# Editing a nanobody against a cupin

The target is a cupin from Alphaproteobacteria, possibly one domain of a larger protein, and the binder is a nanobody.

Target sequence: MNIGTSILFENEKIRIWDFKLAQGQSTELHRHLHDYLFVYVTPDNELSITVPNGRDYVQRSPDGYVGYFELPETEDPQMTHMATNIGKGVHRQILVEFLETKKAYAD

Starting nanobody sequence: QVQLQESGGGLVQAGGSLRLSCVASGRISSIGLRVWFRQAPGKERKFVAAIPRGGTYYAESVKGRFTISRDNAKNTVHLQMNSLKPEDTAVYYCHSPNSYDYKNYWGKGTQVTVSS

The two are predicted to dock like this:
Amino acid sequence: MNIGTSILFENEKIRIWDFKLAQGQSTELHRHLHDYLFVYVTPDNELSITVPNGRDYVQRSPDGYVGYFELPETEDPQMTHMATNIGKGVHRQILVEFLETKKAYAD
Amino acid sequence: QVQLQESGGGLVQAGGSLRLSCVASGRISSIGLRVWFRQAPGKERKFVAAIPRGGTYYAESVKGRFTISRDNAKNTVHLQMNSLKPEDTAVYYCHSPNSYDYKNYWGKGTQVTVSS
């Protein structure tokens, strides 16, 4: 089941996303083009992370887990990934992009 | 081209067993995540079981009855389904996100019908 991903807010400086994954659901490819952060808002998250060159891993994270990432000027393949929710319930996070940080390789 | 092909479905009486297989071919990681879903008529696809690089994961409705396993040398995953119930009747699909091209792949499905 795809429970959707939507924009909650956007202005010239930031874009805020509501990301939801049903149990077993995989993301489409995510290529990050701005600096960003995320906050997990569901408990007991278990994600299988699909990464370049097959070194996939399982990430386990609590409610409130935060990641913050400043992208390099040269595109880093490790910033490209897919995630699959293998936890017991829905996985939900709030993701913020910092729009004034758009990288040159985005064009 | 990458393909996932399910097999092993069929008609079985309640209480019986079936073993499903999903063979992957083409440029797809043999140690990557594989997920089984099922879809009953008129219903949405539902998660059944997953086998990531480490561990096994199950929907509550099948825990204790179904076992997922893999044979990485043959690029094959199996779903052993025991103590089958009419509620398990569905098309069973194999799914994998592919680390080489970052696409989501699905098999065509295999029908499992459990009669009472």
């Amino acid at each position: 089941m795809n429970i959707g991903t939507s924009i909650l807010f956007e202005n010239e400086k930031i874009r805020i996303w509501d990301f939801k994954l049903a149990q077993g659901q995989s993301t489409e490819l995510h290529r990050h083009l701005h600096d960003y952060l995320f906050v997990y808002v569901t408990p007991d998250n278990e994600l299988s992370i699909t990464v370049p060159n097959g070194r996939d891993y399982v990430q386990r994270s609590p409610d409130g887990y935060v990641g913050y990432f400043e992208l390099p000027e040269t595109e880093d393949p490790q910033m490209t990934h897919m995630a699959t929710n293998i936890g017991k319930g829905v996985h939900r996070q709030i993701l913020v992009e910092f729009l004034e940080t758009k990288k040159a390789y985005a064009d | 081209q990458v393909q996932l092909q399910e097999s092993g479905g069929g008609l079985v009486q309640a209480g019986g067993s079936l073993r499903l297989s999903c063979v992957a071919s083409g440029r797809i990681s043999s140690i990557g995540l594989r997920v089984w879903f099922r879809q009953a008529p008129g219903k949405e696809r539902k998660f059944v079981a997953a086998i990531p690089r480490g561990g096994t994961y199950y929907a509550e409705s099948v825990k204790g009855r179904f076992t997922i396993s893999r044979d990485n040398a043959k690029n094959t995953v199996h779903l052993q389904m025991n103590s089958l119930k009419p509620e398990d009747t569905a098309v069973y699909y194999c799914h994998s996100p592919n680390s080489y091209d970052y696409k989501n792949y699905w098999g065509k499905g295999t029908q499992v019908t459990v009669s009472s």

The site combines strand residues of the target, including Ser48, Val58, Arg60, Met82 and Thr84, with loops around Gly24, Ser26 and Asp56. The nanobody meets it with its three binding loops (CDR1, CDR2 and CDR3) and part of its framework. Numbering is sequential along each chain. All the structures are computed models, and every binding outcome is a prediction drawn from them.

## Leu33Ile

Leu33, in the binder's CDR1, rests against target Ser48 and Thr84. Would Leu33Ile make the binder better?

Probably not; it looks far worse, with no reliable placement on the target. Isoleucine branches closer to the backbone than leucine, which may disturb the loop in this particular sequence. The starting design stays.

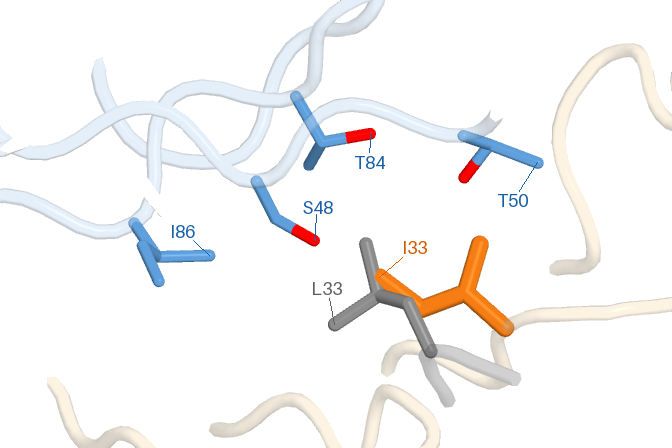
Leu33Ile near target Ser48, Thr50, Thr84 and Ile86, with the old side chain gray, the new one orange and the target's residues blue. Dashes in these pictures mark polar contacts in a single prediction; the text follows the consensus of the predictions, so the two can differ.

## Pro52Gly

The binder's Pro52, in CDR2, lies against target Val58 and Ile86. Does the Pro52Gly variant gain or lose affinity?

It is predicted to lose a great deal, and no convincing complex forms. Glycine removes both a nonpolar ring and a backbone restraint, and either loss could be responsible.

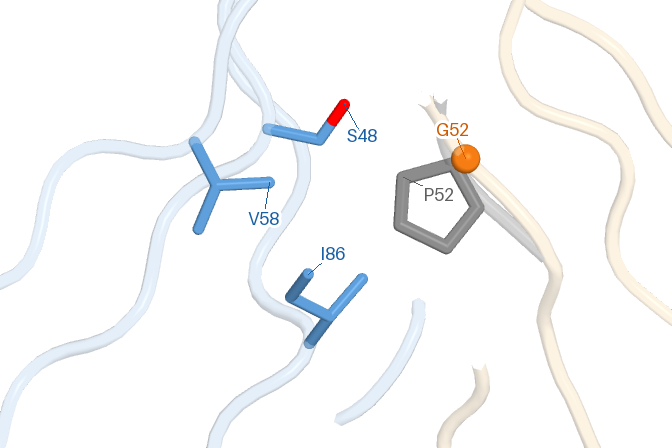
Pro52Gly laid onto the earlier design's pose, with target Ser48, Val58 and Ile86.

## Pro97Ile

Pro97, in the binder's CDR3, contacts target Met82. True or false: Pro97Ile would cost the binder some of its binding?

True, and the predicted loss is large, leaving the binder's position uncertain. Isoleucine is nonpolar enough to suit methionine, so proline's compact shape or its hold on the backbone probably matters.

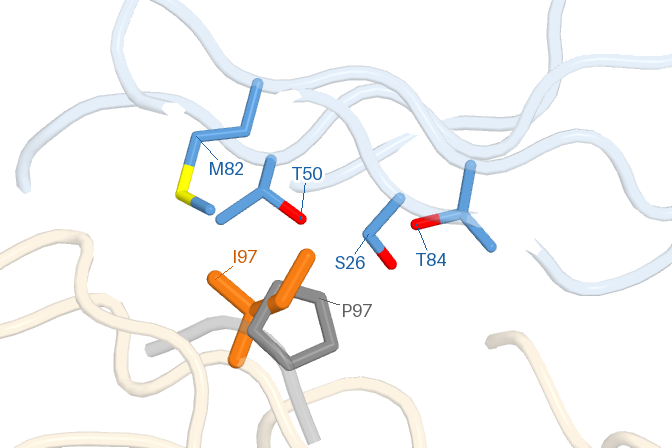
Pro97Ile laid onto the earlier design's pose, with target Ser26, Thr50, Met82 and Thr84.

## Arg53Lys

The binder's Arg53, in CDR2, leans on target Arg55 and Asp56, bringing two positive charges close together. What consequence does Arg53Lys have for binding?

Essentially none is predicted. Lysine only grazes target Asp56 and Val58, suggesting that arginine's closer contact brings little net benefit. The starting design remains the best design so far.

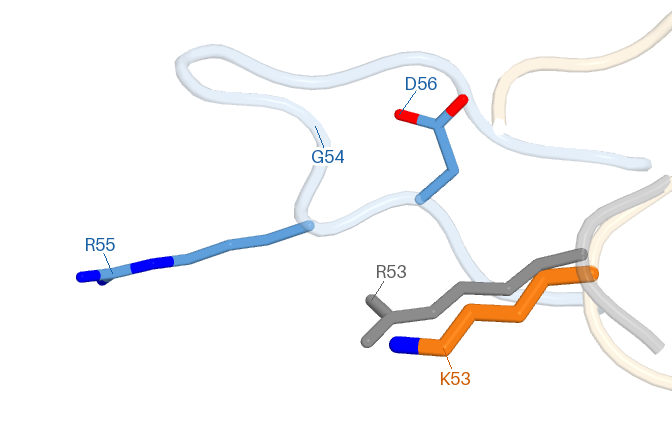
Arg53Lys with target Gly54, Arg55 and Asp56.

## Gly32Arg

Gly32, in the binder's CDR1, just brushes target Asp56. Would Gly32Arg make the binder better?

Probably not; it looks far worse, and the model finds no dependable binding arrangement. Arginine could in principle pair with the aspartate, but such a long side chain may not fit here.

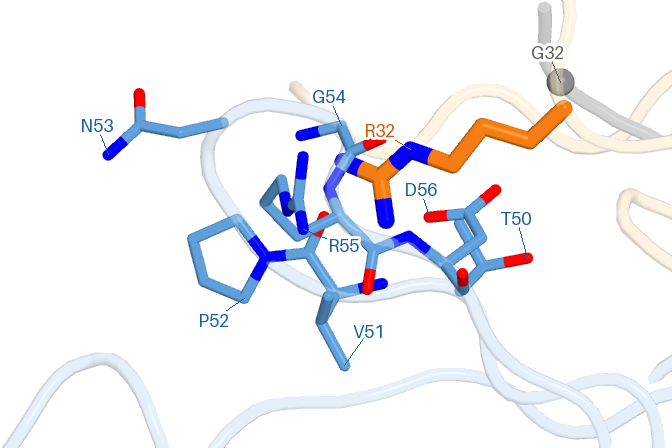
Gly32Arg laid onto the earlier design's pose, with the target stretch from Thr50 to Asp56.

## Ile31Thr

Ile31, also in the binder's CDR1, makes only glancing contact with target Gly54. Does the Ile31Thr variant gain or lose affinity?

It gains predicted affinity. Threonine touches Gly54 just as lightly, so the contacts do not explain the improvement. A smaller, more polar residue may simply suit the edge of the interface. Ile31Thr is carried forward in the best design so far.

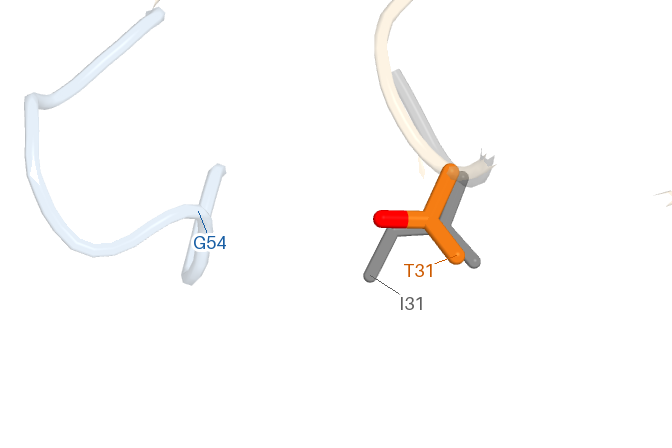
Ile31Thr with target Gly54.

## Arg53Trp

In the Thr31 design, the binder's Arg53 rests on target Asp56. True or false: Arg53Trp would cost the binder some of its binding?

True; predicted binding falls sharply, and no credible complex emerges. A broad, rigid ring probably cannot fit beside this target loop as flexible arginine and lysine do.

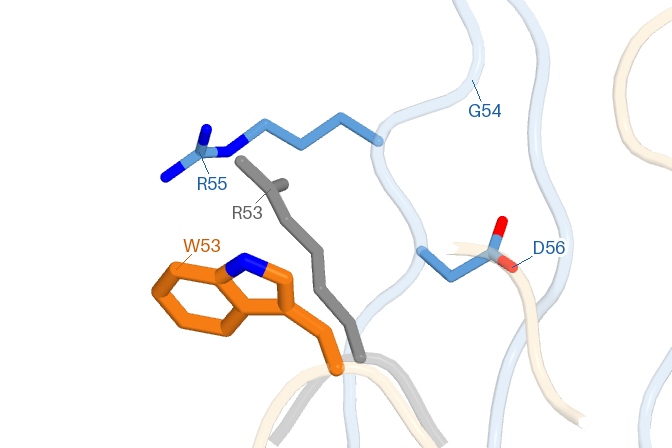
Arg53Trp with target Gly54, Arg55 and Asp56.

## Arg53Glu

The same binder arginine lies against target Asp56, next to target Arg55. What consequence does Arg53Glu have for binding?

Binding is predicted to become much weaker. Glutamate hardly reaches Asp56, while binder Pro52 loses contact with target Ile86 and binder Tyr102 with target Thr80. Repulsion from Asp56 plausibly outweighs any attraction to Arg55. Arginine stays.

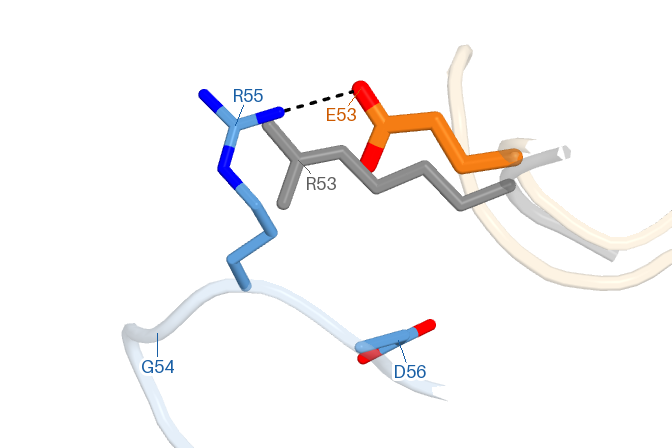
Arg53Glu with target Gly54, Arg55 and Asp56.

## Leu33Ile alongside Thr31

With threonine at position 31, the binder's Leu33 still contacts target Ser48 and Thr84. Would Leu33Ile make this binder better?

Probably, yes. Isoleucine keeps the Thr84 contact and gives up Ser48. Binder Arg53 gains a hydrogen bond to the backbone of target Asp56, and binder Pro97 settles against target Ser26, although binder Pro52 leaves target Ile86.

Only residue 31 distinguishes this from the earlier Leu33Ile trial, so the two CDR1 positions appear to act together, perhaps by changing how the loop sits. The best design so far now carries Ile31Thr and Leu33Ile.

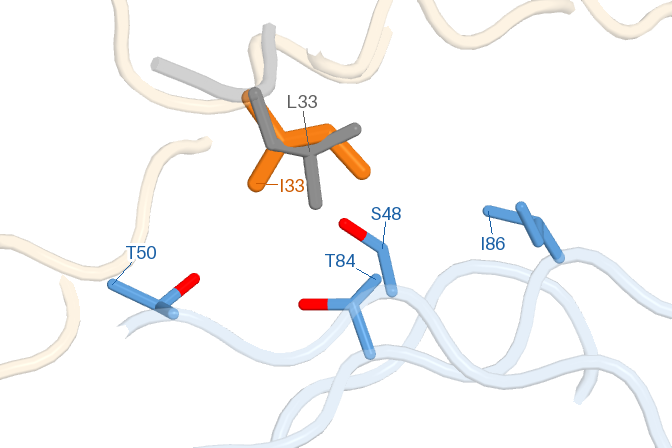
Leu33Ile with target Ser48, Thr50, Thr84 and Ile86.

## Lys103Phe

Lys103, in the binder's CDR3, has only marginal contact with target Met82. Does the Lys103Phe variant gain or lose affinity?

It loses heavily in the prediction, with no trustworthy placement on the target. So faint a contact does not account for this. Replacing a charged side chain with an aromatic one might alter the shape of CDR3 itself.

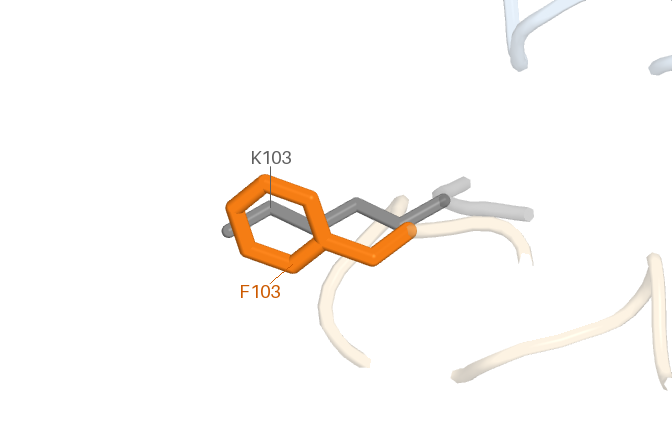
Lys103Phe, with no target residue close enough to be drawn.

## Arg53Ile

The binder's Arg53 now both rests on target Asp56 and hydrogen bonds to its backbone. True or false: Arg53Ile would cost the binder some of its binding?

False; predicted binding is about the same. Isoleucine only skims target Asp56 and Val58, so neither the positive charge nor that hydrogen bond seems essential. The position apparently tolerates several side chains, though not the acid or the large ring. The edit is not kept.

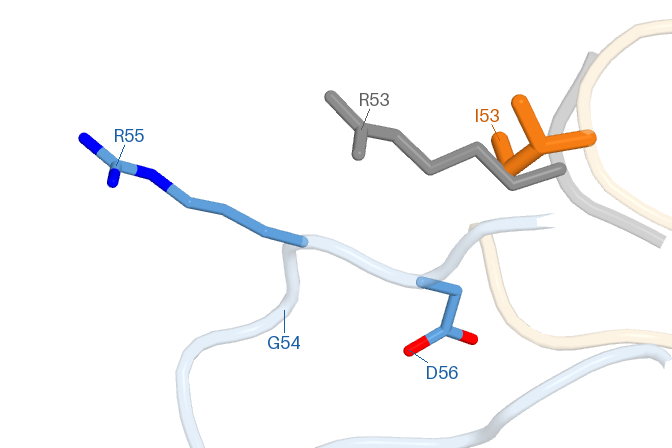
Arg53Ile with target Gly54, Arg55 and Asp56.

## Asn104Gln

Asn104, in the binder's CDR3, hydrogen bonds to the backbone of target Thr27. What consequence does Asn104Gln have for binding?

Binding is expected to become weaker. Yet glutamine bonds to the backbones of both Ser26 and Thr27 on the target and lies against Ser26 and Met82. The added contacts do not explain the loss; the longer side chain may pay for them in strain or lost freedom. Asparagine stays.

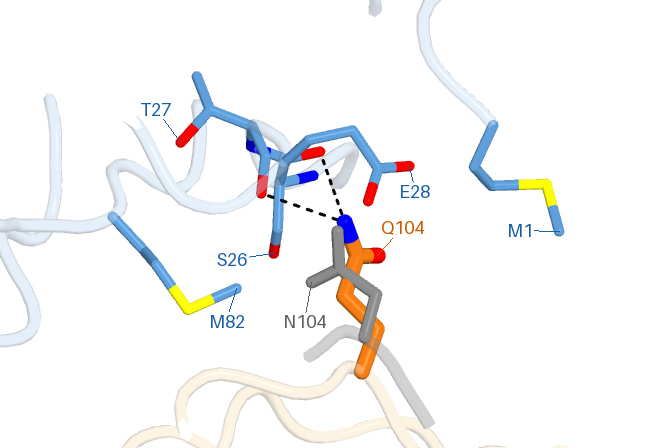
Asn104Gln with target Met1, Ser26, Thr27, Glu28 and Met82.

## His95Asp

His95, at the base of the binder's CDR3, hydrogen bonds to target Ser26. Would His95Asp make the binder better?

Probably not; it looks far worse. Aspartate holds no consistent contact with the target, and the bond from binder Arg53 to the backbone of target Asp56 also disappears. Aspartate may be too short to replace histidine, leaving a charge without a partner.

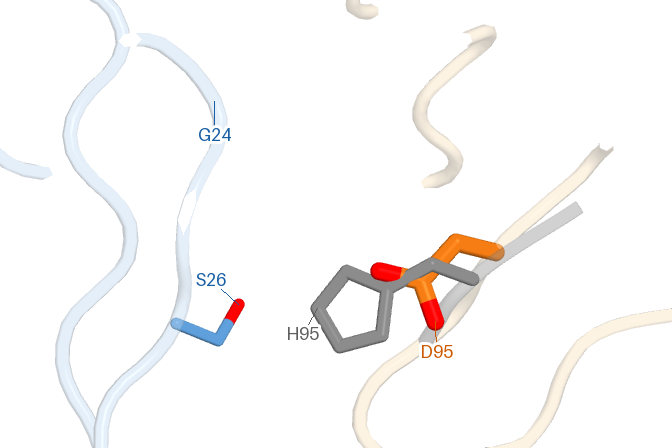
His95Asp with target Gly24 and Ser26.

## Gly32Asn

The binder's Gly32, now between Thr31 and Ile33, lightly touches target Asp56. Does the Gly32Asn variant gain or lose affinity?

Neither; predicted affinity is about unchanged. Asparagine lies against target Thr50 and hydrogen bonds to Asp56, while binder Thr31 gains a bond to the backbone of target Gly54. A modest side chain seems to fit, but its bonds may only replace those otherwise made with water. Glycine is retained.

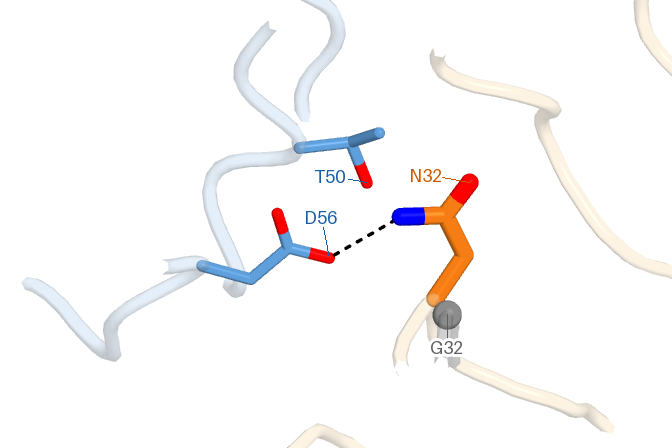
Gly32Asn with target Thr50 and Asp56.

## Ala50Leu

Ala50, in the binder's CDR2, just reaches target Ile86. True or false: Ala50Leu would cost the binder some of its binding?

True, by a wide predicted margin, and the model cannot place the binder with confidence. Leucine suits isoleucine chemically, but there may be room for little more than alanine's methyl group.

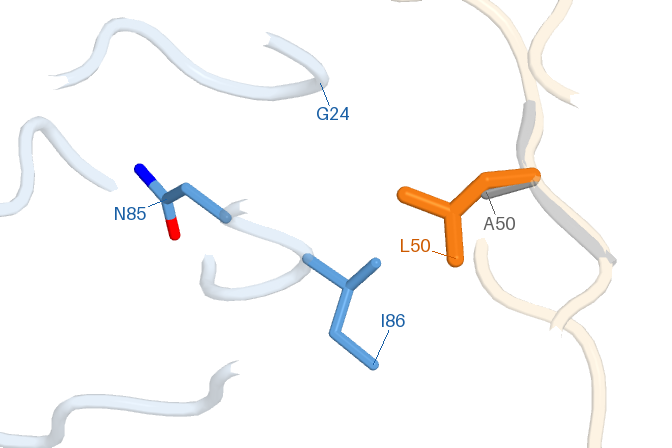
Ala50Leu laid onto the earlier design's pose, with target Gly24, Asn85 and Ile86.

## His95Leu

The binder's His95 still makes its hydrogen bond to target Ser26. What consequence does His95Leu have for binding?

Predicted binding becomes far weaker, with no well-defined complex. Leucine offers similar bulk but cannot bond to the serine. Together with the aspartate result, this suggests that the position needs both histidine's reach and its polarity.

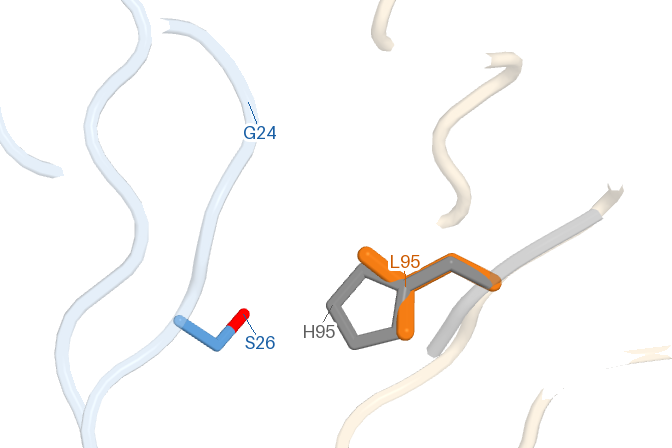
His95Leu laid onto the earlier design's pose, with target Gly24 and Ser26.

## Tyr102Ile

Tyr102, in the binder's CDR3, spreads across target Leu29, Pro52, Thr80 and Met82. Would Tyr102Ile make the binder better?

Probably not; it looks unchanged. Isoleucine keeps all these contacts except Thr80. Binder Pro97 trades target Ser26 for Thr50, and binder Ser99 forms a backbone-to-backbone hydrogen bond with target Asn53. This largely nonpolar patch seems to accept an aliphatic side chain as well as a ring, perhaps helped by the loop's adjustment. Tyrosine stays.

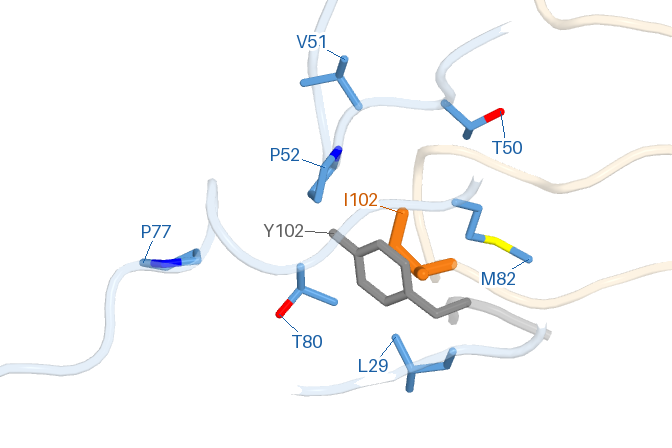
Tyr102Ile with target Leu29, Thr50, Val51, Pro52, Pro77, Thr80 and Met82.

## Val35Ala

Val35, at the end of the binder's CDR1, grazes target Gly24 and Thr84. Does the Val35Ala variant gain or lose affinity?

It is predicted to lose a lot, and no reliable complex is found. The light contacts hardly explain this, though valine may fill space that supports the binder's neighboring side chains. The edit is discarded.

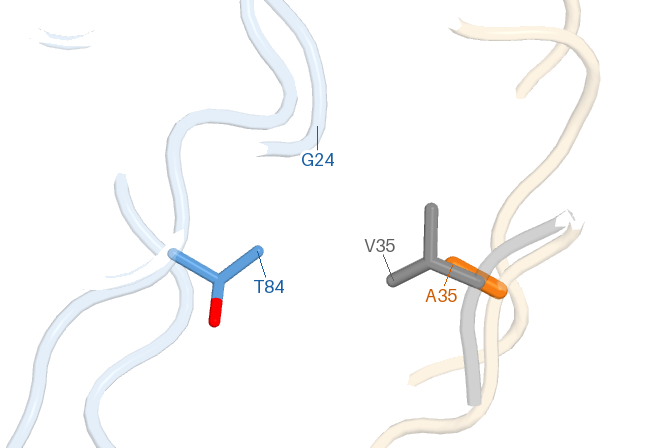
Val35Ala laid onto the earlier design's pose, with target Gly24 and Thr84.

## The resulting design

The best design overall carries Ile31Thr and Leu33Ile. It is predicted to bind far better than the starting nanobody, with moderate confidence in the modelled interface.

Final nanobody sequence: QVQLQESGGGLVQAGGSLRLSCVASGRISSTGIRVWFRQAPGKERKFVAAIPRGGTYYAESVKGRFTISRDNAKNTVHLQMNSLKPEDTAVYYCHSPNSYDYKNYWGKGTQVTVSS

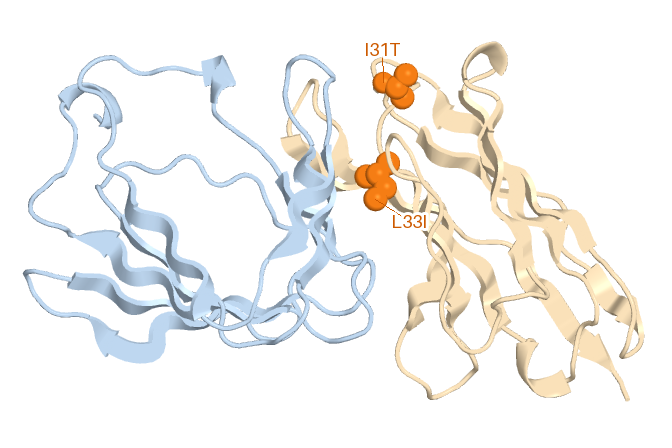
The whole final complex, with the target pale blue, the binder pale orange and the side chains that differ from the start as orange spheres.

## What this target wants from a binder

The predictions favor precisely sized polar partners for the target loop around Ser26: binder His95 bonding to Ser26, and binder Asn104 to the backbone of Thr27. Beside them, they favor proline at binder position 97, against target Ser26 and Met82, and a hydrophobic side chain at 102, tyrosine or isoleucine, over target Leu29, Pro52 and Met82.

In CDR1, the favored pairing is Thr31 with Ile33, which rests on target Thr84; Ile33 fares badly alongside Ile31. Binder position 32 accepts glycine or asparagine, and position 53, by target Asp56, accepts arginine, lysine or isoleucine.

Other modelled contacts go untested by these edits. Binder Phe37 and Phe47 cover the target loop at Gly24, binder Tyr57 bonds to target Arg60 and lies on Ile86, and binder Glu60 forms a salt bridge with target Lys88, close to the like-charged binder Lys63.

The predictions argue against arginine at binder position 32, leucine at 50, tryptophan or glutamate at 53 and phenylalanine at 103. They also disfavor trimming Val35, replacing Pro52, His95 or Pro97, and lengthening Asn104. Here a lightly touching residue can matter greatly, and extra contacts need not improve predicted binding.